Mutations in a minibinder against plant peptide deformylase

The binder covers a loop-rich surface of peptide deformylase from flowering plants (Mesangiospermae), where exposed hydrophobic side chains lie among charged groups and open stretches of backbone. The starting design is a 64-residue minibinder that lays two helices and their connecting loop across this surface. All structures here are computed, and each effect on binding is a judgment drawn from how a predicted interface scores, with nothing measured.

Target sequence: MNSLLFFISALQIIVLEDTKEYISYDQKDVIKAQERRPFDLLVILNPKLKKKGNRTAFFFEGCLSVDGFRAVVERHLQVEVTGLSRDGKPIKVDASGWKARILQHECDHLDGTLYVDKMVPRTFRTVQNIDLPLAVGCPKLGAR

Starting binder sequence: SREREIARVARKLTEARVIRARLSRRLRENPGDEENAEREREALREIDRLVERLARRLEELEAQ

Computed backbone of the complex, before any changes:
Amino acid sequence: MNSLLFFISALQIIVLEDTKEYISYDQKDVIKAQERRPFDLLVILNPKLKKKGNRTAFFFEGCLSVDGFRAVVERHLQVEVTGLSRDGKPIKVDASGWKARILQHECDHLDGTLYVDKMVPRTFRTVQNIDLPLAVGCPKLGAR
Amino acid sequence: SREREIARVARKLTEARVIRARLSRRLRENPGDEENAEREREALREIDRLVERLARRLEELEAQ
């Protein structure tokens, strides 16, 4: 029961994990397009994110707590996150692909920014409609 | 436990309400072509239904 540490208002925390099992629930072509690879439990206290380089791309995103919806968001392809490990030691995490997108999403959330705040207009939809065409003028997805 | 389930449902409800409010504002501020606007209105109706389901679930849990 670590909820007490989690509720300390001065402490921000990211807890992420993407196991081989979690990845196996998705389609292989989706996993490849997302550049999704497994990683062990990652705990970062008071994370500070730095975007690396100028390369970005557009991807559908959603959130775990409000399932069934997606919108298109522009994300940097590479990021660096610094902070403290769960042991209180300084850490630096360099991430790309899916992990980089998750880190940007979660760091935004800590700042009170949700993906719908950054979404490309008119791209919010239910997951059942994810394959329907985007509006004229919307960027191409996954521009790598 | 019941207390953990209440907390979980309450968090989902809070976030769904925030998303609904922010999406509604963006739809008013950025009228787009009618087809994509209708897809977003459809999604907004679905999140309304989700908010209602979560609110009812929370009331049920709190009444136990």

In the starting model, the binder's first helix runs over target Ser65, Val66 and the stretch from Gly112 to Met119. The connecting loop approaches target Arg122, and the second helix covers target Phe69, Phe124 and their neighbors. Each candidate is made from the best design so far, called the reference, and is compared with it. Mutations always refer to binder residues.

Candidate 1. Glu15Leu + Arg22Glu is predicted to destabilize the complex severely. In the reference, both residues help hold the first helix: Glu15 hydrogen bonds to target Ser65 and His109, while Arg22 forms a salt bridge with target Asp117 and a hydrogen bond to the backbone of target Gly112. The mutant cannot be placed reliably, so its contacts are unknown. Putting an acid opposite Asp117 is a plausible cause, although the loss of polar contacts at position 15 could contribute.

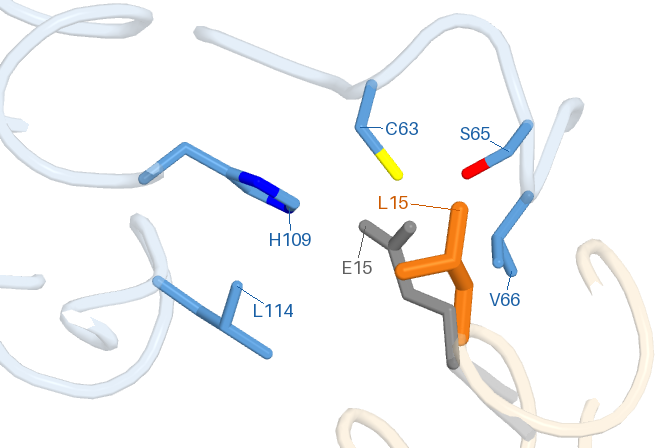
Glu15Leu near target Ser65, Val66 and His109, with the variant laid onto the earlier pose, the old side chain in gray, the new one in orange and target residues in blue. Throughout, dashed lines are the polar contacts of just the one model drawn; only those that persist from model to model count as bonds in the text.

Candidate 2. Leu23Trp + Asn30Trp scores below the reference. Leu23, in the first helix, rests against target Phe124, and tryptophan extends that contact to target Met119. In the loop, Trp30 lies against target Pro121, Arg122 and Ala135. The backbone hydrogen bond from position 30 to target Arg122 disappears, and binder Arg28 makes one instead. The larger rings touch more of the target without improving the prediction, perhaps because accommodating them shifts the loop.

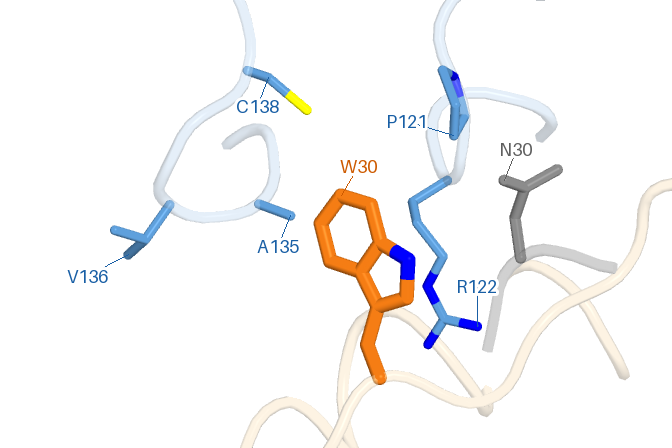
Asn30Trp beside target Pro121, Arg122 and Ala135, with the old binder laid onto the new pose.

Candidate 3. Leu23Trp + Arg39Trp is also predicted to destabilize the complex. Trp23 again reaches target Met119 and Phe124. In the second helix, Trp39 lies along target Arg125, Asn129 and Leu132, removing a close approach between two positive charges but giving up a hydrogen bond to the backbone of target Pro133. Binder Asn36 and Glu40 also lose contacts. Tryptophan at position 23 is common to this candidate and the previous one, which suggests excess bulk there, though neither tests it alone.

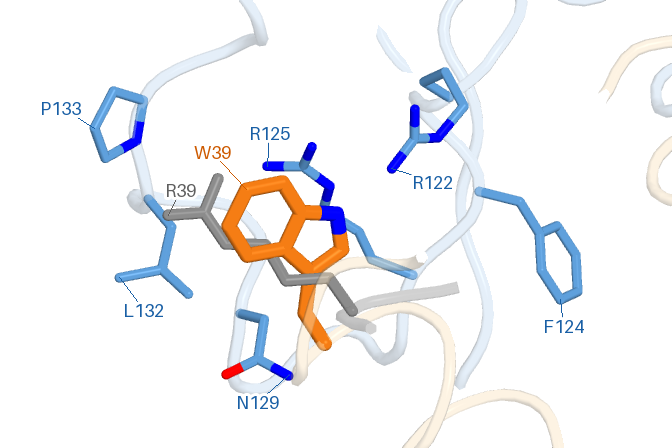
Arg39Trp among target Arg125, Asn129, Leu132 and Pro133.

Candidate 4. Ala37Tyr + Glu40Lys falls far below the reference. Both sites are in the second helix, where Ala37 has no persistent contact with the target. Glu40, by contrast, forms a salt bridge with target Arg122 and hydrogen bonds to the target backbone from Arg122 to Phe124. A carboxylate can accept bonds from backbone NH groups, whereas lysine cannot and brings a positive charge toward the arginine. That mismatch is the likelier explanation, but the mutant yields no dependable binding geometry to inspect.

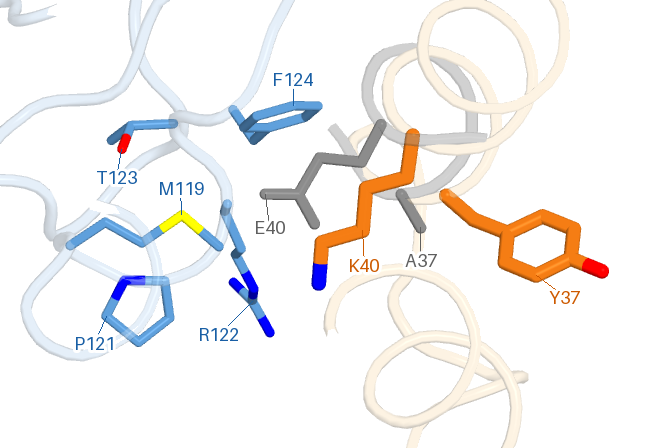
Glu40Lys and Ala37Tyr near target Arg122, Thr123 and Phe124.

Candidate 5. With Asn30Gln + Ala43Asp, the design scores below the reference. Gln30 touches target Pro121 but lacks the loop's backbone hydrogen bond to target Arg122. Ala43, in the second helix, normally nestles against target Phe69, Phe124 and Arg125. Aspartate gains a hydrogen bond to target Asn129 but leaves Phe69, and binder Glu40 loses part of its hold. The cost of placing a charge beside aromatic rings may outweigh the new bond.

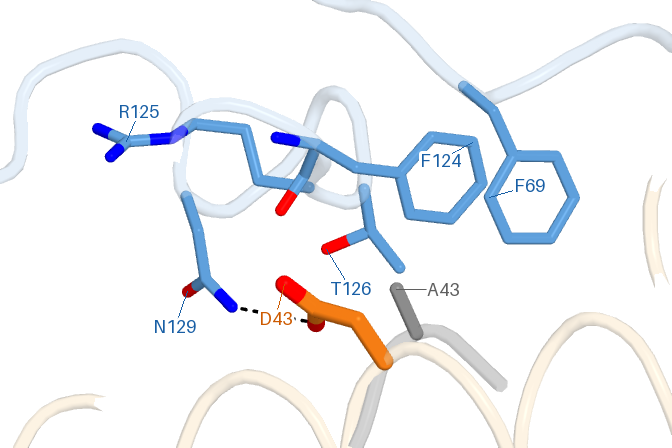
Ala43Asp beside target Phe69, Phe124, Arg125 and Asn129.

Candidate 6. A large destabilization is predicted for Ala43Trp + Glu46Asp. The reference has a single methyl group at position 43 fitting against target Phe69 and Phe124, and one turn along the helix Glu46 lies against target Phe69 and Thr126. No trustworthy placement emerges for the mutant. Tryptophan probably needs more room than this close approach allows, while the shorter aspartate may add to the loss.

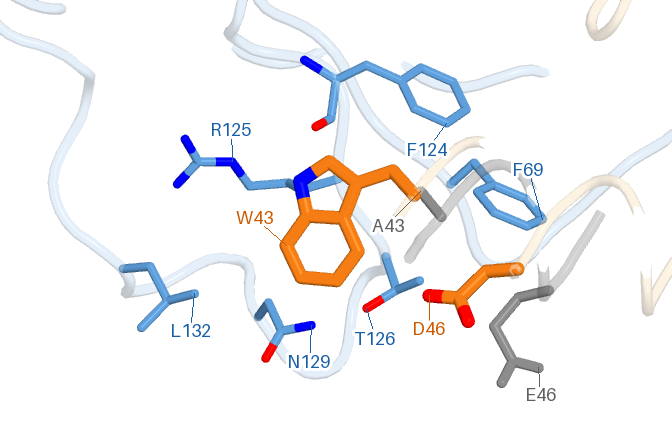
Ala43Trp and Glu46Asp near target Phe69, Phe124 and Thr126.

Candidate 7. Leu27Ala + Glu40Arg scores far below the reference. Leu27, near the end of the first helix, only grazes target Arg122, so little direct contact is at stake there. Arg40 gives up the glutamate's salt bridge and backbone hydrogen bonds. The binder settles in a different orientation, with neither new residue in sustained contact. As in candidate 4, a positive charge at position 40 appears poorly matched to the target's Arg122 loop.

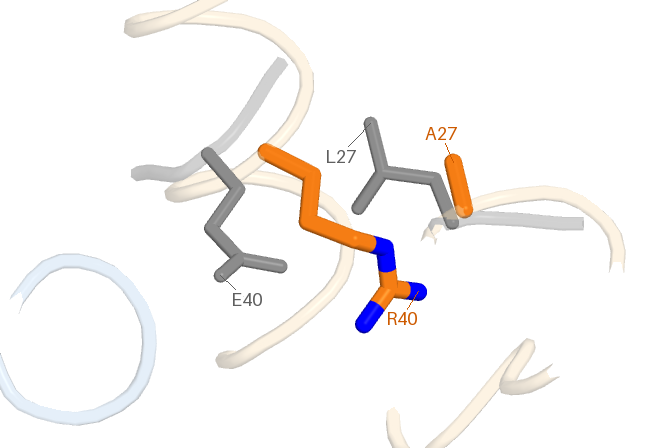
Glu40Arg and Leu27Ala, with the old binder laid onto the new pose and no target residue close enough to be drawn.

Candidate 8. Ile19Leu + Ala43Gly leaves the predicted stability about unchanged, and the reference stays. Ile19, in the first helix, sits among target Val66, Val116 and Phe124. Leucine keeps both valines and trades Phe124 for target Tyr115, while Gly43 only brushes the surface that alanine filled. Binder Glu15 and Val18 lose some contacts as well. Both changes seem tolerable, presumably because position 19 stays aliphatic and position 43 stays small.

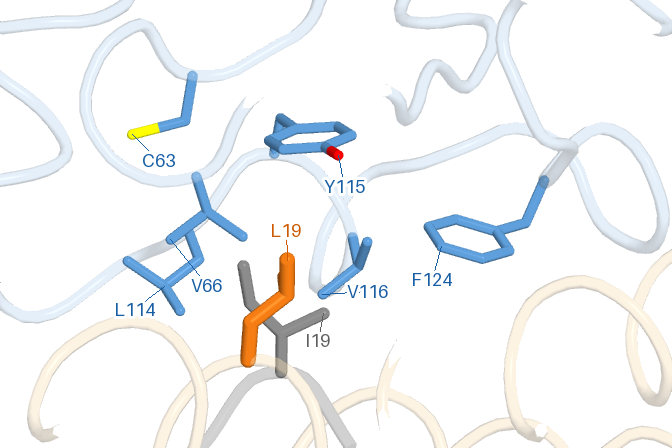
Ile19Leu among target Val66, Tyr115, Val116 and Phe124.

Candidate 9. Arg22Glu + Ala37Leu is predicted to destabilize the complex strongly. Position 37 makes no lasting contact before or after. Glu22 touches target Val116 but loses the bond to the target Gly112 backbone, and the salt bridge with target Asp117 becomes a close pairing of negative charges. Binder Glu15 also loses its hydrogen bond to target His109. The visible charge conflict supports the explanation offered for candidate 1.

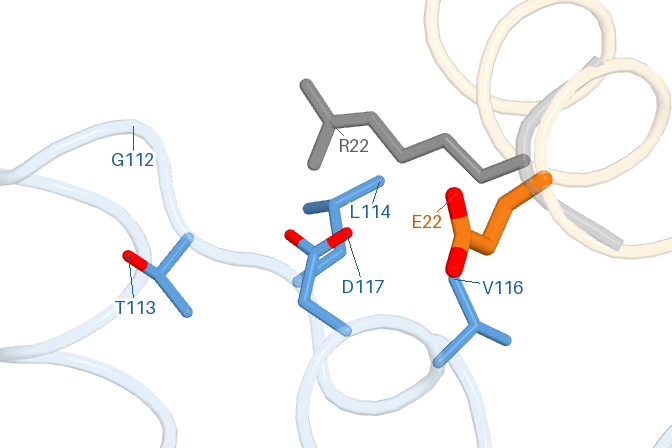
Arg22Glu near target Gly112, Val116 and Asp117.

Candidate 10. Leu27Gln scores above the reference and replaces it. Like leucine, glutamine makes only glancing contact with target Arg122. Elsewhere, binder Leu23 gains contact with target Val116 and binder Asn30 with target Pro121, while Glu40 loses its hydrogen bond to the Arg122 backbone. The gain belongs to this single mutation, but its own contacts do not explain it. A polar side chain at the edge of the interface may let the adjoining loop settle differently.

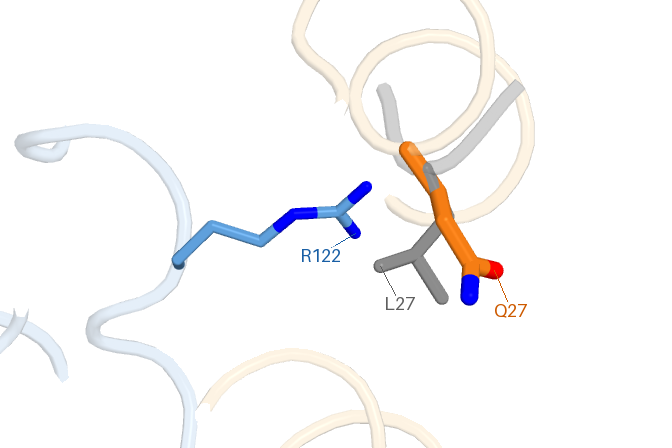
Leu27Gln next to target Arg122.

Candidate 11. Arg22Leu + Arg26Met scores far below the new reference. Both arginines project from the first helix: Arg22 pairs with target Asp117, and Arg26 hydrogen bonds to the backbone of target Val116, Asp117 and Met119. Leucine and methionine preserve some hydrocarbon surface, but neither side chain can donate a hydrogen bond, and the predicted binding mode becomes uncertain. This part of the target seems to need polar partners, although the shares of the two arginines cannot be separated.

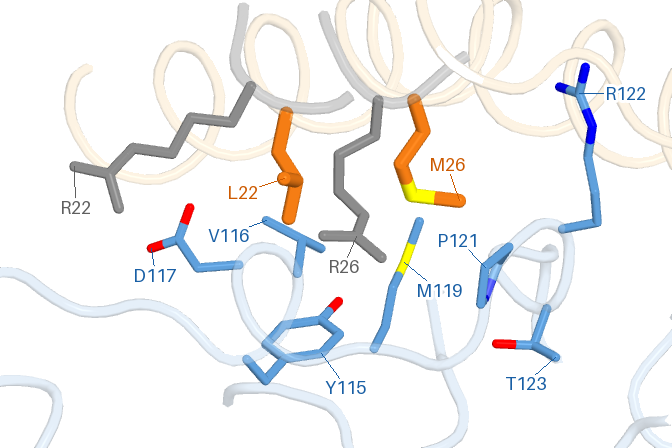
Arg22Leu and Arg26Met near target Val116, Asp117 and Met119, with the variant laid onto the earlier pose.

Candidate 12. Asn30His + Glu34Asp is predicted to stabilize the complex, and both loop mutations are carried forward. His30 keeps the contact with target Pro121 and the backbone hydrogen bond to target Arg122. Glu34 has no regular partner, but the shorter Asp34 forms a salt bridge with target Arg122 and touches target Ala135. Binder Glu40 gives up its own salt bridge to that arginine, and binder Arg26 gains contact with target Asp117. Securing Arg122 from the loop may account for the improvement, though the credit belongs to the pair.

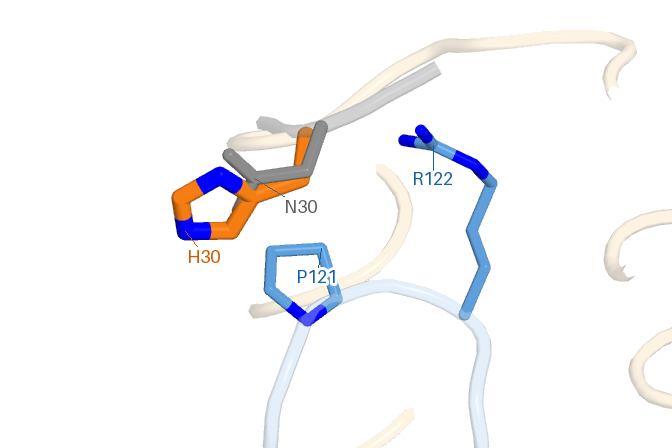
Asn30His beside target Pro121 and Arg122.

Candidate 13. Glu42Lys + Ala43Ser brings a large predicted loss of stability. Glu42, in the second helix, hydrogen bonds to target Asn129, whereas lysine finds no partner. Ser43 stays against target Phe124 and Arg125 but loses target Phe69, and binder Arg26 and His30 shed contacts farther away. Serine is small, so bulk is an unlikely cause. Its hydroxyl may suit the aromatic surface poorly, or Lys42 may be unwelcome in the neighborhood of target Arg125.

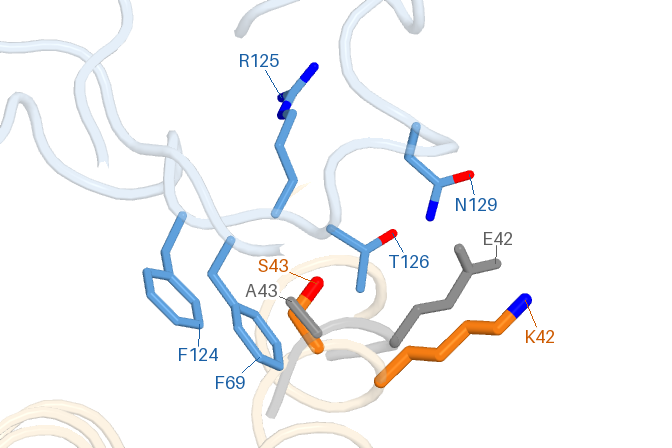
Ala43Ser and Glu42Lys near target Phe69, Phe124, Arg125 and Asn129.

Candidate 14. Ile19Phe + Arg25Tyr scores below the reference. Phe19 keeps target Val66 and Phe124 and adds target Tyr115 and Val116. However, binder Arg25 in the first helix forms a salt bridge with target Asp117 in this reference, and tyrosine supplies no contact in its place. Binder Glu15 also loses its bond to target Ser65. The wider hydrophobic contact apparently fails to repay the lost polar interactions, or the ring itself fits awkwardly.

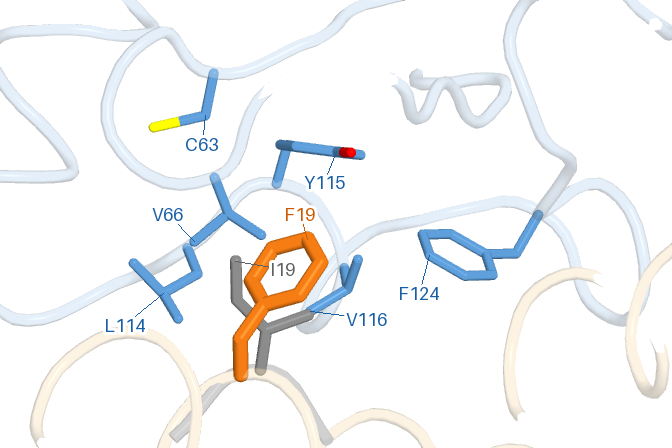
Ile19Phe among target Val66, Tyr115, Val116 and Phe124.

Candidate 15. Ile19Glu + His30Phe is predicted to destabilize the complex greatly. Glu19 abandons the contacts of isoleucine with target Val66 and Phe124. The binder takes up another position, in which Phe30 meets the target's Tyr25 instead of its Pro121 and Arg122. Burying a carboxylate against a hydrophobic patch is costly and could explain the move, though the loop mutation may share responsibility.

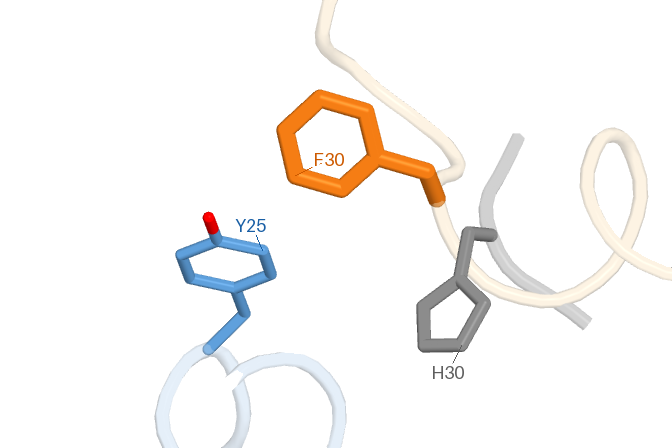
His30Phe beside target Tyr25, with the old binder laid onto the new pose.

Candidate 16. Glu15Met + Glu40Arg lands far below the reference. Methionine removes the side chain that hydrogen bonds to target Ser65, and arginine replaces a glutamate lying against target Arg122. The model offers no reliable arrangement of the two proteins. Every candidate with a positive residue at position 40 has fared very poorly, so repulsion there is the leading suspect, and little can be concluded about Met15.

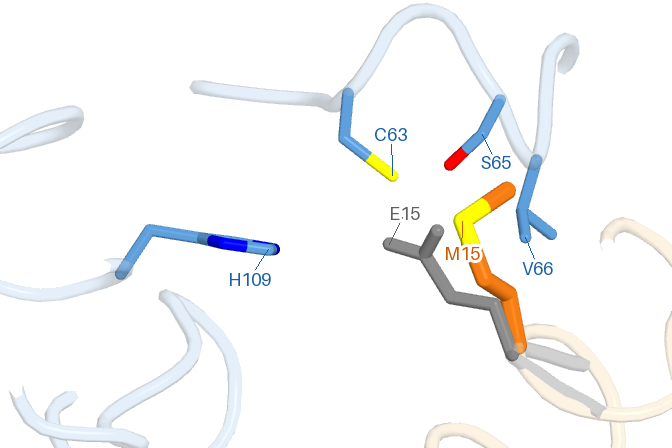
Glu15Met near target Ser65, Val66 and His109, with the variant laid onto the earlier pose.

Candidate 17. Lys12Leu + Glu15Pro scores about level with the reference, which is retained. Lys12, in the first helix, only skims target Ser65 and Val66, while leucine rests against Ser65. Pro15 touches both target residues but loses the glutamate's hydrogen bond to Ser65. Proline usually disturbs a helix, so the even result is notable and suggests that nonpolar contact can stand in for that bond.

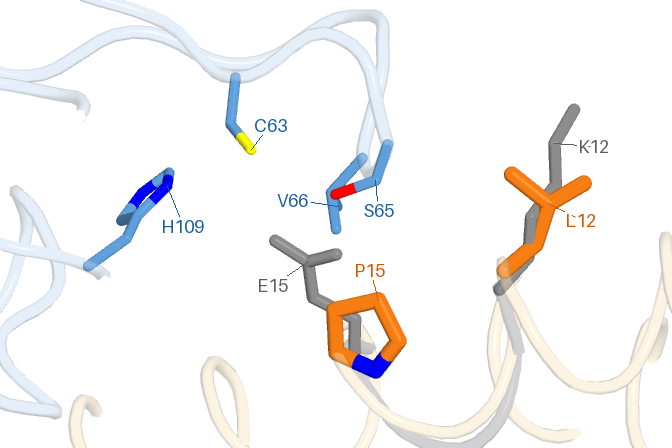
Glu15Pro and Lys12Leu near target Ser65 and Val66.

Candidate 18. Glu15Met + Leu23Ala is predicted to stabilize the complex and becomes the reference. Met15 trades the hydrogen bond to target Ser65 for hydrophobic contact spanning target Val66 and Leu114. Ala23 keeps target Phe124 but no longer reaches target Val116 or Met119, and binder Leu44 now meets Phe124 too. Methionine may suit the nonpolar patch while alanine lets the helices close around Phe124, though neither is tested alone. The result also points to Arg40 as the main problem in candidate 16.

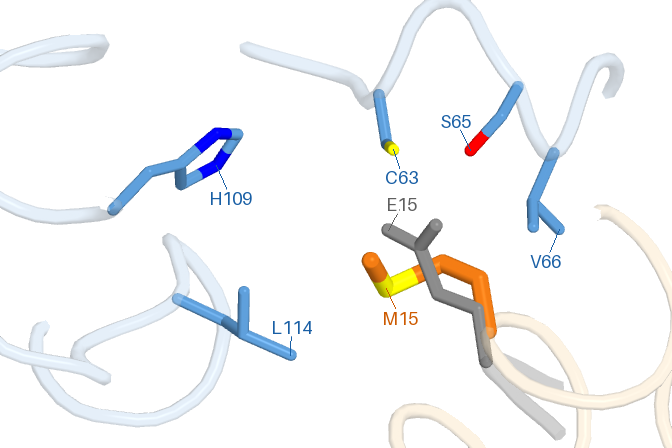
Glu15Met near target Ser65, Val66 and Leu114.

The best design overall is candidate 18, which carries Glu15Met + Leu23Ala + Leu27Gln + Asn30His + Glu34Asp. It scores far above the starting design, and its interface is predicted with confidence.

Final binder sequence: SREREIARVARKLTMARVIRARASRRQREHPGDDENAEREREALREIDRLVERLARRLEELEAQ

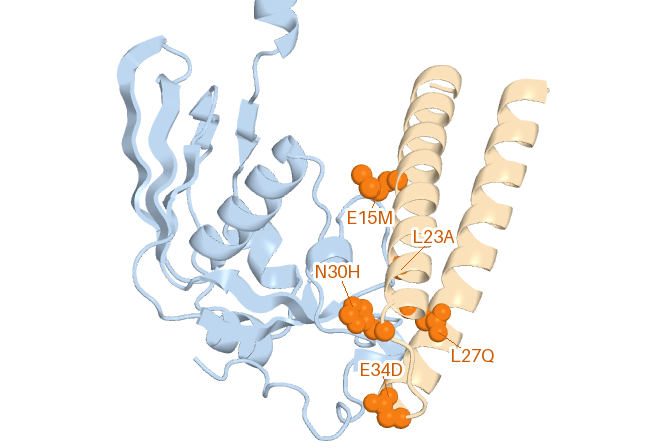
The whole final complex, with the target in pale blue, the binder in pale orange and the side chains that differ from the start as orange spheres.

The predictions favor a binder that covers the target's hydrophobic patches with side chains of modest size. Methionine at binder position 15 and an aliphatic residue at 19 suit the surface around target Val66 and Leu114. Alanines at 23 and 43, supported by Leu44 and Ile47, fit around target Phe124 and Phe69.

Around these patches, the predictions favor complementary charges and hydrogen bonds. Binder Arg22, Arg25 and Arg26 serve target Asp117 and the nearby backbone. Binder Asp34 and Glu40 face target Arg122, His30 holds the loop against target Pro121, and Glu42 bonds to target Asn129. Glutamine is preferred to leucine at the peripheral position 27.

The features to avoid, inferred mostly from paired mutations, are a positive charge at 40, loss of the arginine at 22, an acid at 19, tryptophan at 23, and a bulky or polar side chain at 43. Added aromatic bulk often makes more contacts, but no candidate that introduces a tryptophan, phenylalanine or tyrosine is predicted to bind better.